# A two-helix minibinder against a DUF4440 protein

The starting design is an 82-residue minibinder that lays two helices against a DUF4440 domain-containing protein from Betaproteobacteria. All structures and effects on binding described here are computed, not measured in a laboratory.

Target sequence: MTPPAGRGGADLAAQLLALETALQSQAVRADSARLAALLADEFVEFGSSGNRWTRAATLADLPEEQFCQRSISQFQVRWLADDAAFVTYHCLRHASAALPAGASWRSSLWKWRDGRWQMAFHQGTPIPG

Starting design: MTKEEKELLAYMEQVYMLADVAKEGIEENKNEIENFKKLIEKSEGEEKEEYEKELKLHQSYLKQLEGMLKVLEEIIKEYLAQ

Modelled complex:
């Protein structure tokens, strides 16, 4: 089933950017029901240190992490299939009193399932410096 | 409800949630912009320059959030007009 209103190019990019933004927001990270609604059952993340994060681990651990504001730029989207989109982007973690700013390249696989977008895969690669 | 109706409802629930999150982010970034303006007034040298960088980042991100919200609100408007 294709998404009814979100299949256009500009509309798709805006929607997937909104989904990535939501996952990085305090409002979603602190709310496990909202977070769970955005992650597919098979979700996995490959962390920058080689750690592998499952959906269950993410739901348990992400609300406990210290929140840091992030900004997304250079956002690109492509369809891989009728029900799958791939995104890449630059992510800047803002400086705080405890940590200097840090950047990473990010990628995600989004699946259209049960009438909504669900993230099936995420990977972040730190940019040195 | 038909399958199509159920899926449209699920989609619109996601769109409404995304719009709510965007509105919350807009408010948070507006608050951070005001906070950094105050910090800039009270600072000099390298500290002031770092606060000015943070201000510009929040301003840019605010514009991005506003653009996203506009698209999400248009989707909602079209849905309600059916």
């Amino acid at each position: 089933m294709t998404p009814p209103a979100g299949r256009g190019g500009a509309d798709l990019a805006a929607q997937l950017l909104a989904l990535e933004t939501a996952l990085q927001s305090q409002a979603v990270r602190a709310d496990s029901a909202r977070l769970a609604a955005l992650l597919a059952d098979e979700f996995v993340e490959f962390g920058s240190s080689g750690n592998r994060w499952t959906r269950a681990a993410t739901l348990a651990d992400l609300p406990e992490e210290q929140f840091c504001q992030r900004s997304i730029s250079q956002f690109q989207v492509r369809w891989l299939a009728d029900d799958a989109a791939f995104v890449t982007y630059h992510c800047l973690r803002h400086a705080s009193a405890a940590l200097p700013a840090g950047a990473s390249w990010r990628s995600s696989l989004w699946k259209w399932r049960d009438g909504r977008w669900q993230m099936a895969f995420h990977q972040g690669t730190p940019i040195p410096g | 409800m038909t399958k199509e109706e159920k899926e449209l409802l699920a989609y619109m629930e996601q769109v409404y949630m995304l719009a709510d999150v965007a509105k919350e982010g807009i408010e948070e970034n507006k608050n951070e912009i005001e906070n950094f303006k105050k910090l800039i007034e009270k600072s000099e040298g390298e500290e002031k320059e770092e606060y000015e960088k943070e201000l510009k980042l929040h301003q840019s991100y605010l514009k991005q959030l506003e653009g996203m919200l506009k698209v999400l609100e248009e989707i909602i408007k079209e849905y309600l007009a059916q």

On the binder's first helix, E7, Y11 and Q14 meet the target around G115 and W117, while M17, L18 and V21 rest on the target's helices. On the second, M68, V71 and I75 follow the target helix bearing A14 and A18, and E54, L57, H58, Y61 and Q64 face target S71, I72, L92 and H94. Each mutant is made from, and compared with, the best design so far, called the working design.

## The first helix and the target's W117 strand

Replacing Q with V at position 14 and H with S at position 58 is a predicted setback. Binder Q14 lies against target L19, R116 and W117 and hydrogen-bonds to the W117 backbone. Valine cannot make that bond and only grazes target A37 and L38. Binder S58 gives up the contact with target H94, the pose shifts, and binder Y11 loses its hydrogen bonds. Either replacement could be responsible.

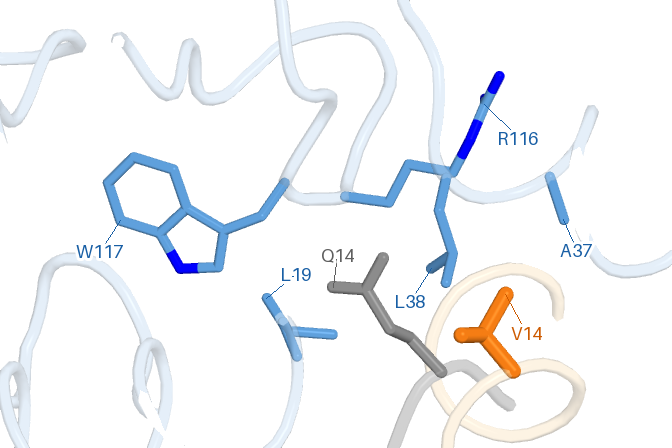
Q to V at position 14 near target L19, R116 and W117, with the old side chain gray, the new one orange and target residues blue. Each close-up shows one of several predicted models, with close polar atoms joined by dashes; the discussion ignores those that don't recur across predictions.

Changing E to F at position 7 and Y to F at position 11 is expected to make a far looser binder. Binder E7 ordinarily touches target M1 and G115, while Y11 sits against target P4 and W112 and hydrogen-bonds to Q15. The mutant has no reliable pose, so the missing charge and hydroxyl are only candidate explanations.

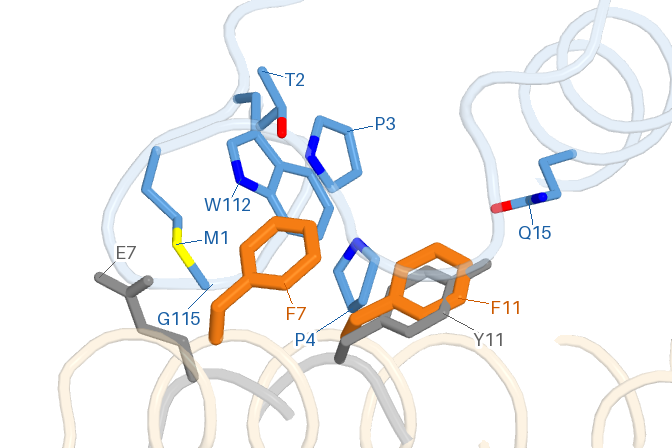
E to F at position 7 and Y to F at position 11, laid onto the earlier pose near target M1, P4, Q15 and W112.

Bearing F to Y at position 36, the binder is predicted to bind far less strongly. This first-helix residue has no lasting contact with the target, yet adding a hydroxyl leaves the binder's placement uncertain. The contacts do not explain why.

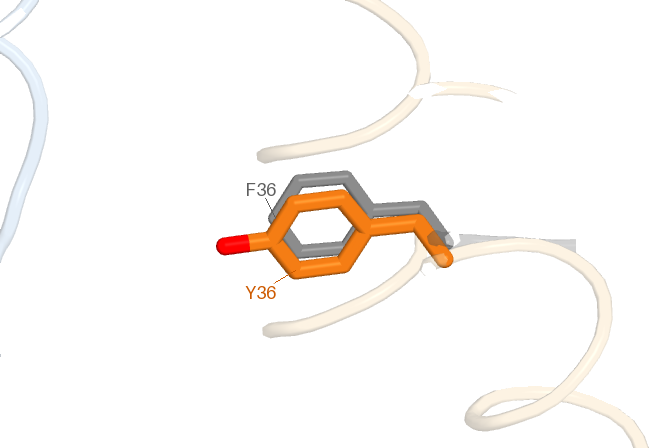
F to Y at position 36, with no target residue close enough to draw.

With Q to R at position 14, the binder's modelled hold loosens greatly, and no dependable pose emerges. Arginine is longer than glutamine and brings a positive charge toward target R116, so it may be unable to reproduce the fit against the target's W117 backbone.

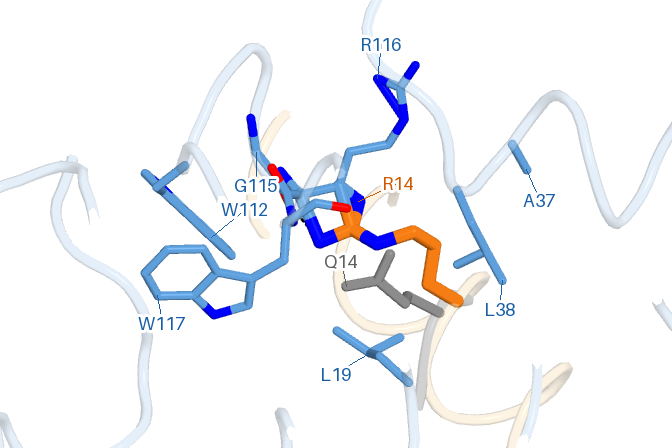
Q to R at position 14 beside target L19, R116 and W117.

## Along the target helix from A14 to T21

Replacing L with D at position 65 is predicted to be a large improvement. The leucine, on the second helix, only brushes target T21, and the aspartate makes no persistent contact. Elsewhere, binder E7 gains contact with target D114, and binder A10 eases away from target G115. These small changes leave the size of the gain unexplained. D65 is carried forward in the working design.

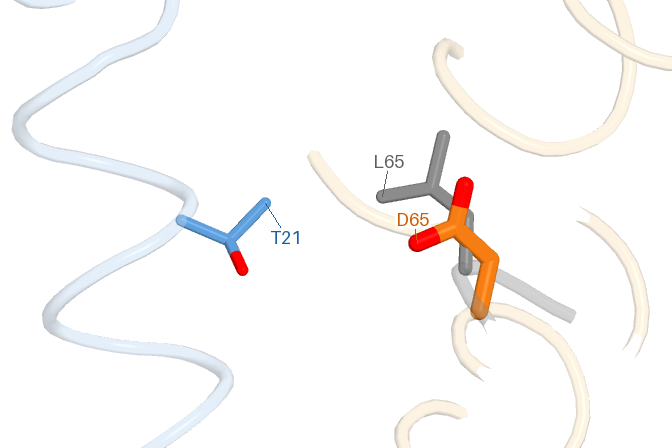
L to D at position 65 near target T21.

Changing M to Y at position 68 is expected to make a much looser binder. The flexible methionine fits against target L17, A18 and T21. A broad, rigid ring probably crowds that surface, although the mutant gives no trustworthy pose to confirm it.

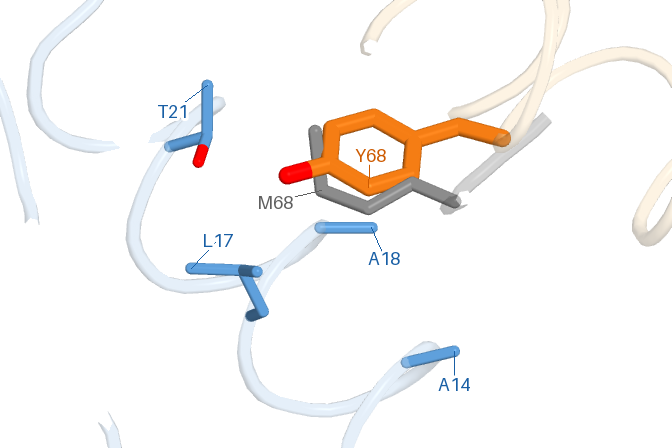
M to Y at position 68 against target L17, A18 and T21.

Bearing Y to H at position 11 and I to W at position 75, the binder is computed to bind far less strongly. Histidine keeps the contacts with target P4 and W112 and the backbone bond to G115, but loses the hydrogen bond to Q15. Tryptophan still touches target Q15 and also reaches target A10. The lost bond, the added bulk or both may be at fault.

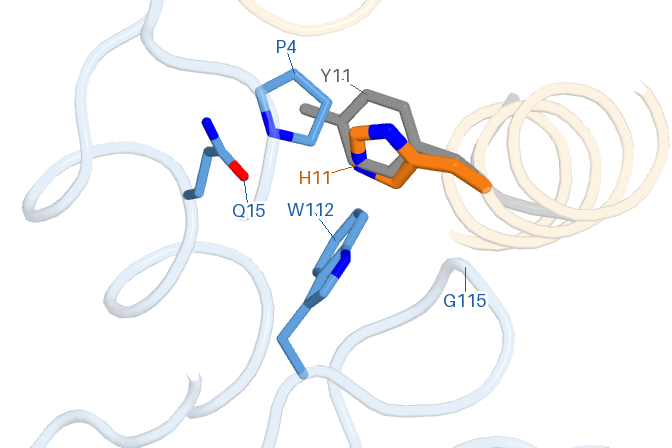
Y to H at position 11 among target P4, Q15, W112 and G115.

## The target's L38 helix and its S71 and L92 strands

With M to S at position 17 and Y to F at position 61, the predicted hold loosens sharply. In the working design, M17 rests on target R34 and L38, and Y61 touches and hydrogen-bonds to target S71. Serine removes most of the nonpolar side chain, and phenylalanine lacks the bonding hydroxyl. The mutant cannot be placed reliably, and the two effects cannot be separated.

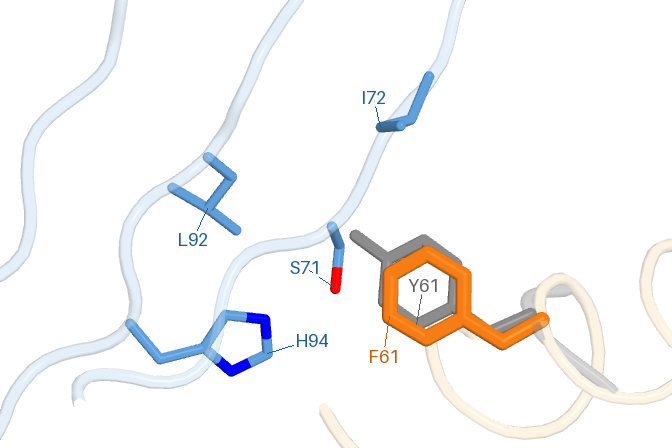
Y to F at position 61, laid onto the earlier pose near target S71 and I72.

Replacing L with Y at position 57 is likely a wash for predicted binding. In the working design this second-helix leucine has no stable contact, whereas tyrosine reaches target L92. An added contact need not bring a gain, and L57 stays.

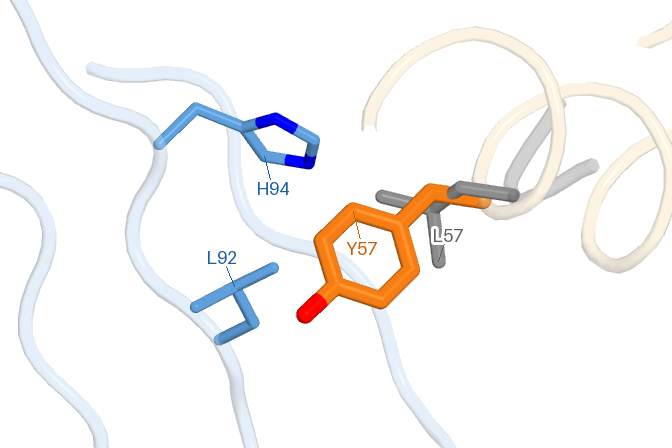
L to Y at position 57 beside target L92 and H94.

Changing M to G at position 17 and Y to H at position 61 is expected to make a far looser binder, with no well-defined pose. Glycine offers target R34 and L38 no side chain and tends to destabilize helices. The shorter histidine may also miss target S71.

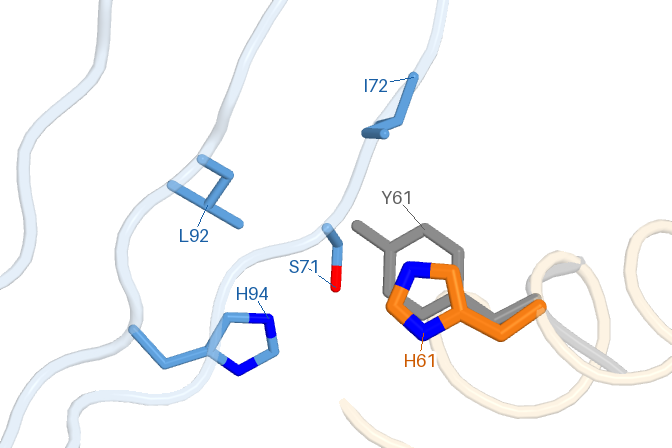
Y to H at position 61, laid onto the earlier pose near target S71 and H94.

## The edges and center of the interface

Bearing E to Q at position 7 and Q to V at position 64, the binder is predicted to bind much less strongly. Binder E7 normally lies against target D114 and G115, while Q64 touches target L17 and hydrogen-bonds to the backbone of target I72. One replacement removes a charge and the other a bonding amide. Either may matter, and the mutant's placement is unresolved.

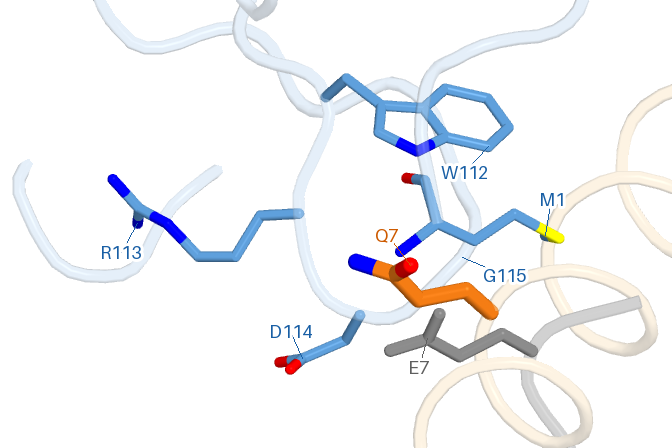
E to Q at position 7, laid onto the earlier pose near target M1, D114 and G115.

With E to Y at position 24 and V to F at position 71, the computed hold loosens greatly. Binder E24 only skims target A27, and tyrosine finds no lasting partner. Phenylalanine keeps valine's contacts with target D11 and A14 and extends to Q15, which binder I75 now fails to reach. The ring may be displacing its neighbor, though the change at position 24 could also contribute.

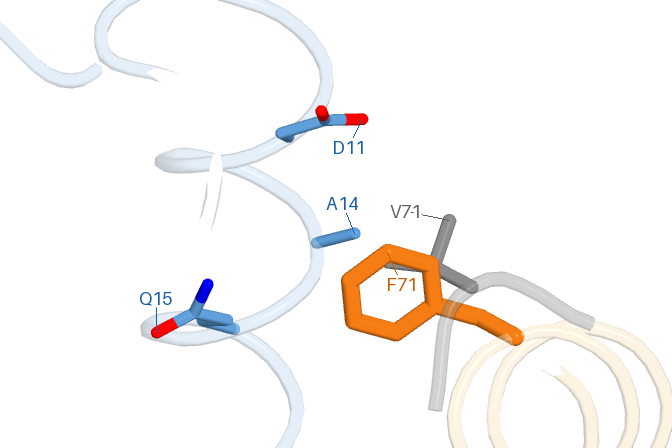
V to F at position 71 against target D11, A14 and Q15.

Replacing L with M at position 18 and I with S at position 75 is a large predicted setback. Methionine covers target A18 and L19 as leucine does, but serine loses touch with target Q15. Target T21 also trades its contact with binder M68 for one with binder V21. Lost nonpolar surface and rearranged central packing are both plausible causes.

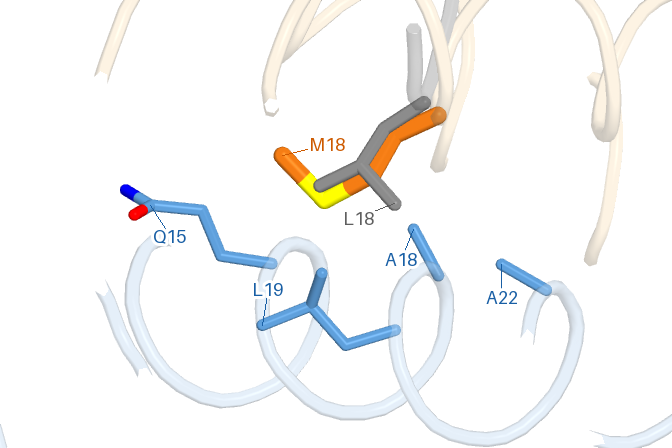
L to M at position 18 against target A18 and L19.

Changing E to Y at position 7 is expected to make a much looser binder. The mutant adopts a different pose, in which tyrosine hydrogen-bonds to target T88 and leans on target W105, leaving D114 and G115 behind. This suggests that a large ring suits the original loop site poorly.

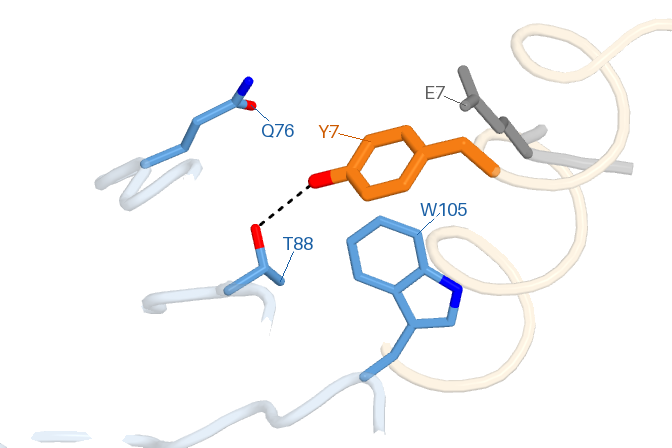
E to Y at position 7, with the old binder laid onto the new pose near target Q76, T88 and W105.

Bearing M to P at position 17, the binder is modelled as binding far less strongly. Contact at this position with target R34 and L38 disappears and the pose shifts. Binder L18 moves from target A18 toward L38, and binder Q14 leaves target L19. Proline lacks the backbone NH that a helix needs, so distortion probably compounds the lost packing.

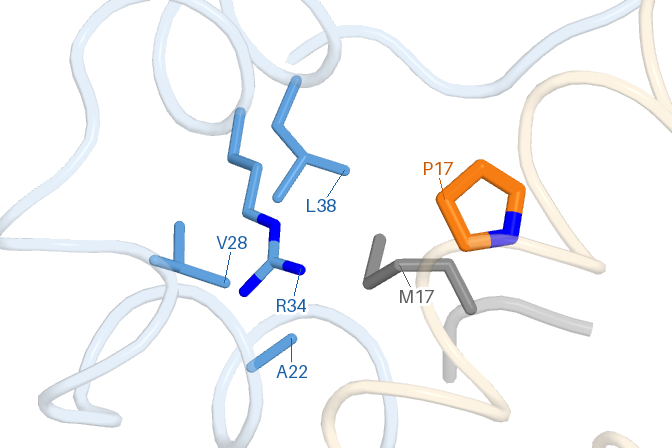
M to P at position 17 near target R34 and L38.

## The contacts around target I72, Q15 and S71

With M to I at position 17 and Q to I at position 64, the predicted hold loosens sharply, and no credible pose remains. The branched isoleucine may lack methionine's reach toward target R34 and L38. At position 64, its side chain cannot bond to the backbone of target I72.

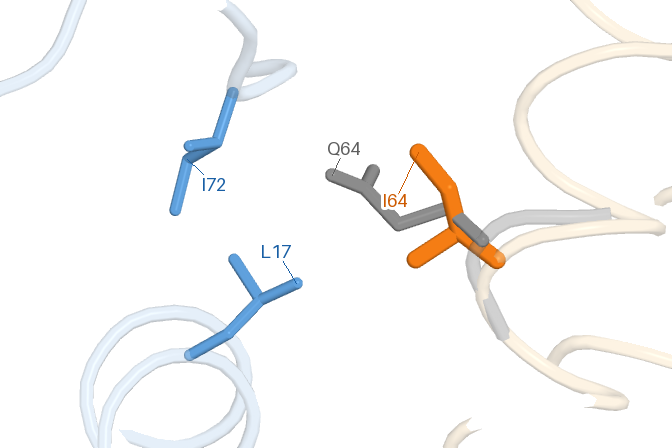
Q to I at position 64, laid onto the earlier pose beside target L17 and I72.

Replacing A with S at position 10 and Q with I at position 64 is computed to be a major setback. The binder takes up a different pose. Position 10 moves from the fringe of target D114 and G115 to I127, and position 64 leaves target L17 and I72 for A84 and L109. Every mutant lacking binder Q64 fares badly, which points to its hydrogen bond, although none changes that position alone.

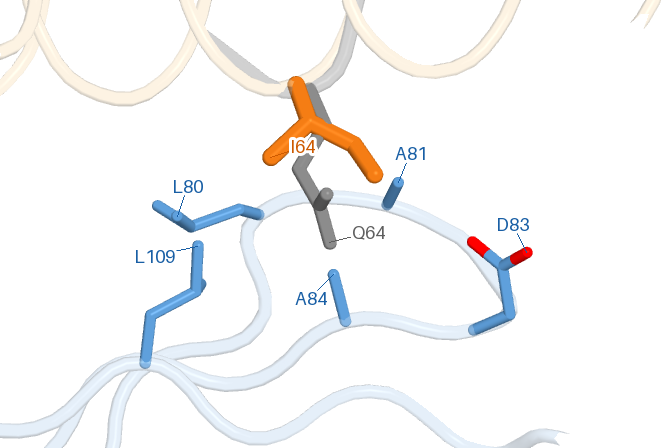
Q to I at position 64, with the old binder laid onto the new pose near target A84 and L109.

Changing Y to L at position 11 is expected to make a far looser binder, whose position on the target is uncertain. Leucine has neither a ring to set against target P4 and W112 nor a hydroxyl for target Q15. Nonpolar character alone appears insufficient here.

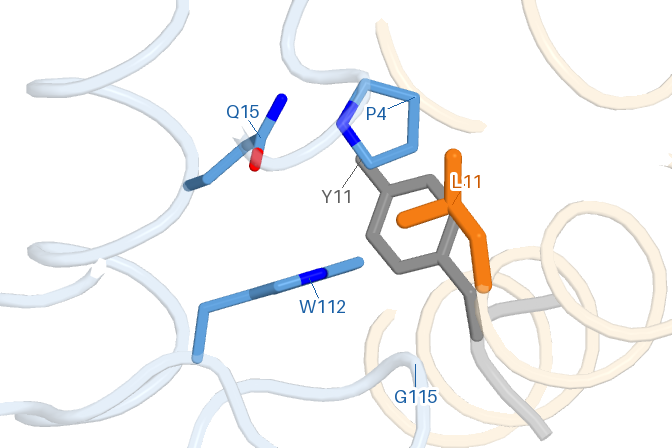
Y to L at position 11 among target P4, Q15 and W112.

Bearing F to Y at position 36 and Y to D at position 61, the binder is predicted to bind more strongly. Position 36 still makes no lasting contact. Aspartate gives up the ring's packing on target S71 but keeps a hydrogen bond to it. Binder E54 now bonds to target H94, and binder L57 settles against target L92 and H94, perhaps because the smaller side chain lets the helix sit closer. Y36 alone fares badly in the starting design, but D61 is never tested alone, so the gain belongs to the pair. Both are carried forward.

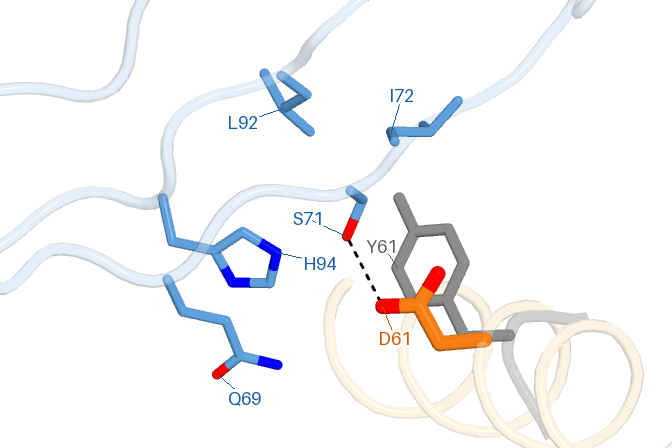
Y to D at position 61 near target S71, L92 and H94.

## The whole interface

The best design carries F to Y at position 36, Y to D at position 61 and L to D at position 65. Its interface is modelled with confidence, and its predicted binding is far better than that of the start.

Final design: MTKEEKELLAYMEQVYMLADVAKEGIEENKNEIENYKKLIEKSEGEEKEEYEKELKLHQSDLKQDEGMLKVLEEIIKEYLAQ

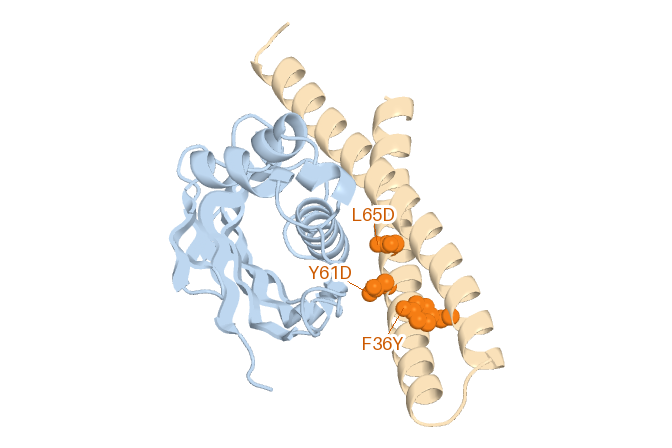
The final complex, with the target pale blue, the binder pale orange and side chains that differ from the start as orange spheres.

On the first helix, the predictions favor tyrosine at position 11, which covers target P4 and W112 and bonds to Q15, and glutamine at position 14, which bonds to the backbone of target W117. They also favor glutamate at position 7 beside the target's G115 loop and flexible methionine at position 17 against target R34 and L38. Binder L18 and V21 complete the nonpolar face.

On the second helix, they favor glutamine at position 64 for the backbone of target I72, followed by the nonaromatic, nonpolar M68, V71 and I75. Aspartate is preferred to leucine at position 65. Alongside Y36, it also suits position 61, where it bonds to target S71 while binder E54 and L57 engage target H94.

The predictions argue against aromatic rings at positions 7 and 68, leucine at 11, arginine at 14 and proline at 17. Paired replacements add less certain warnings against small side chains at 17 and 75, large rings at 71 and 75, and nonpolar residues in place of either interface glutamine.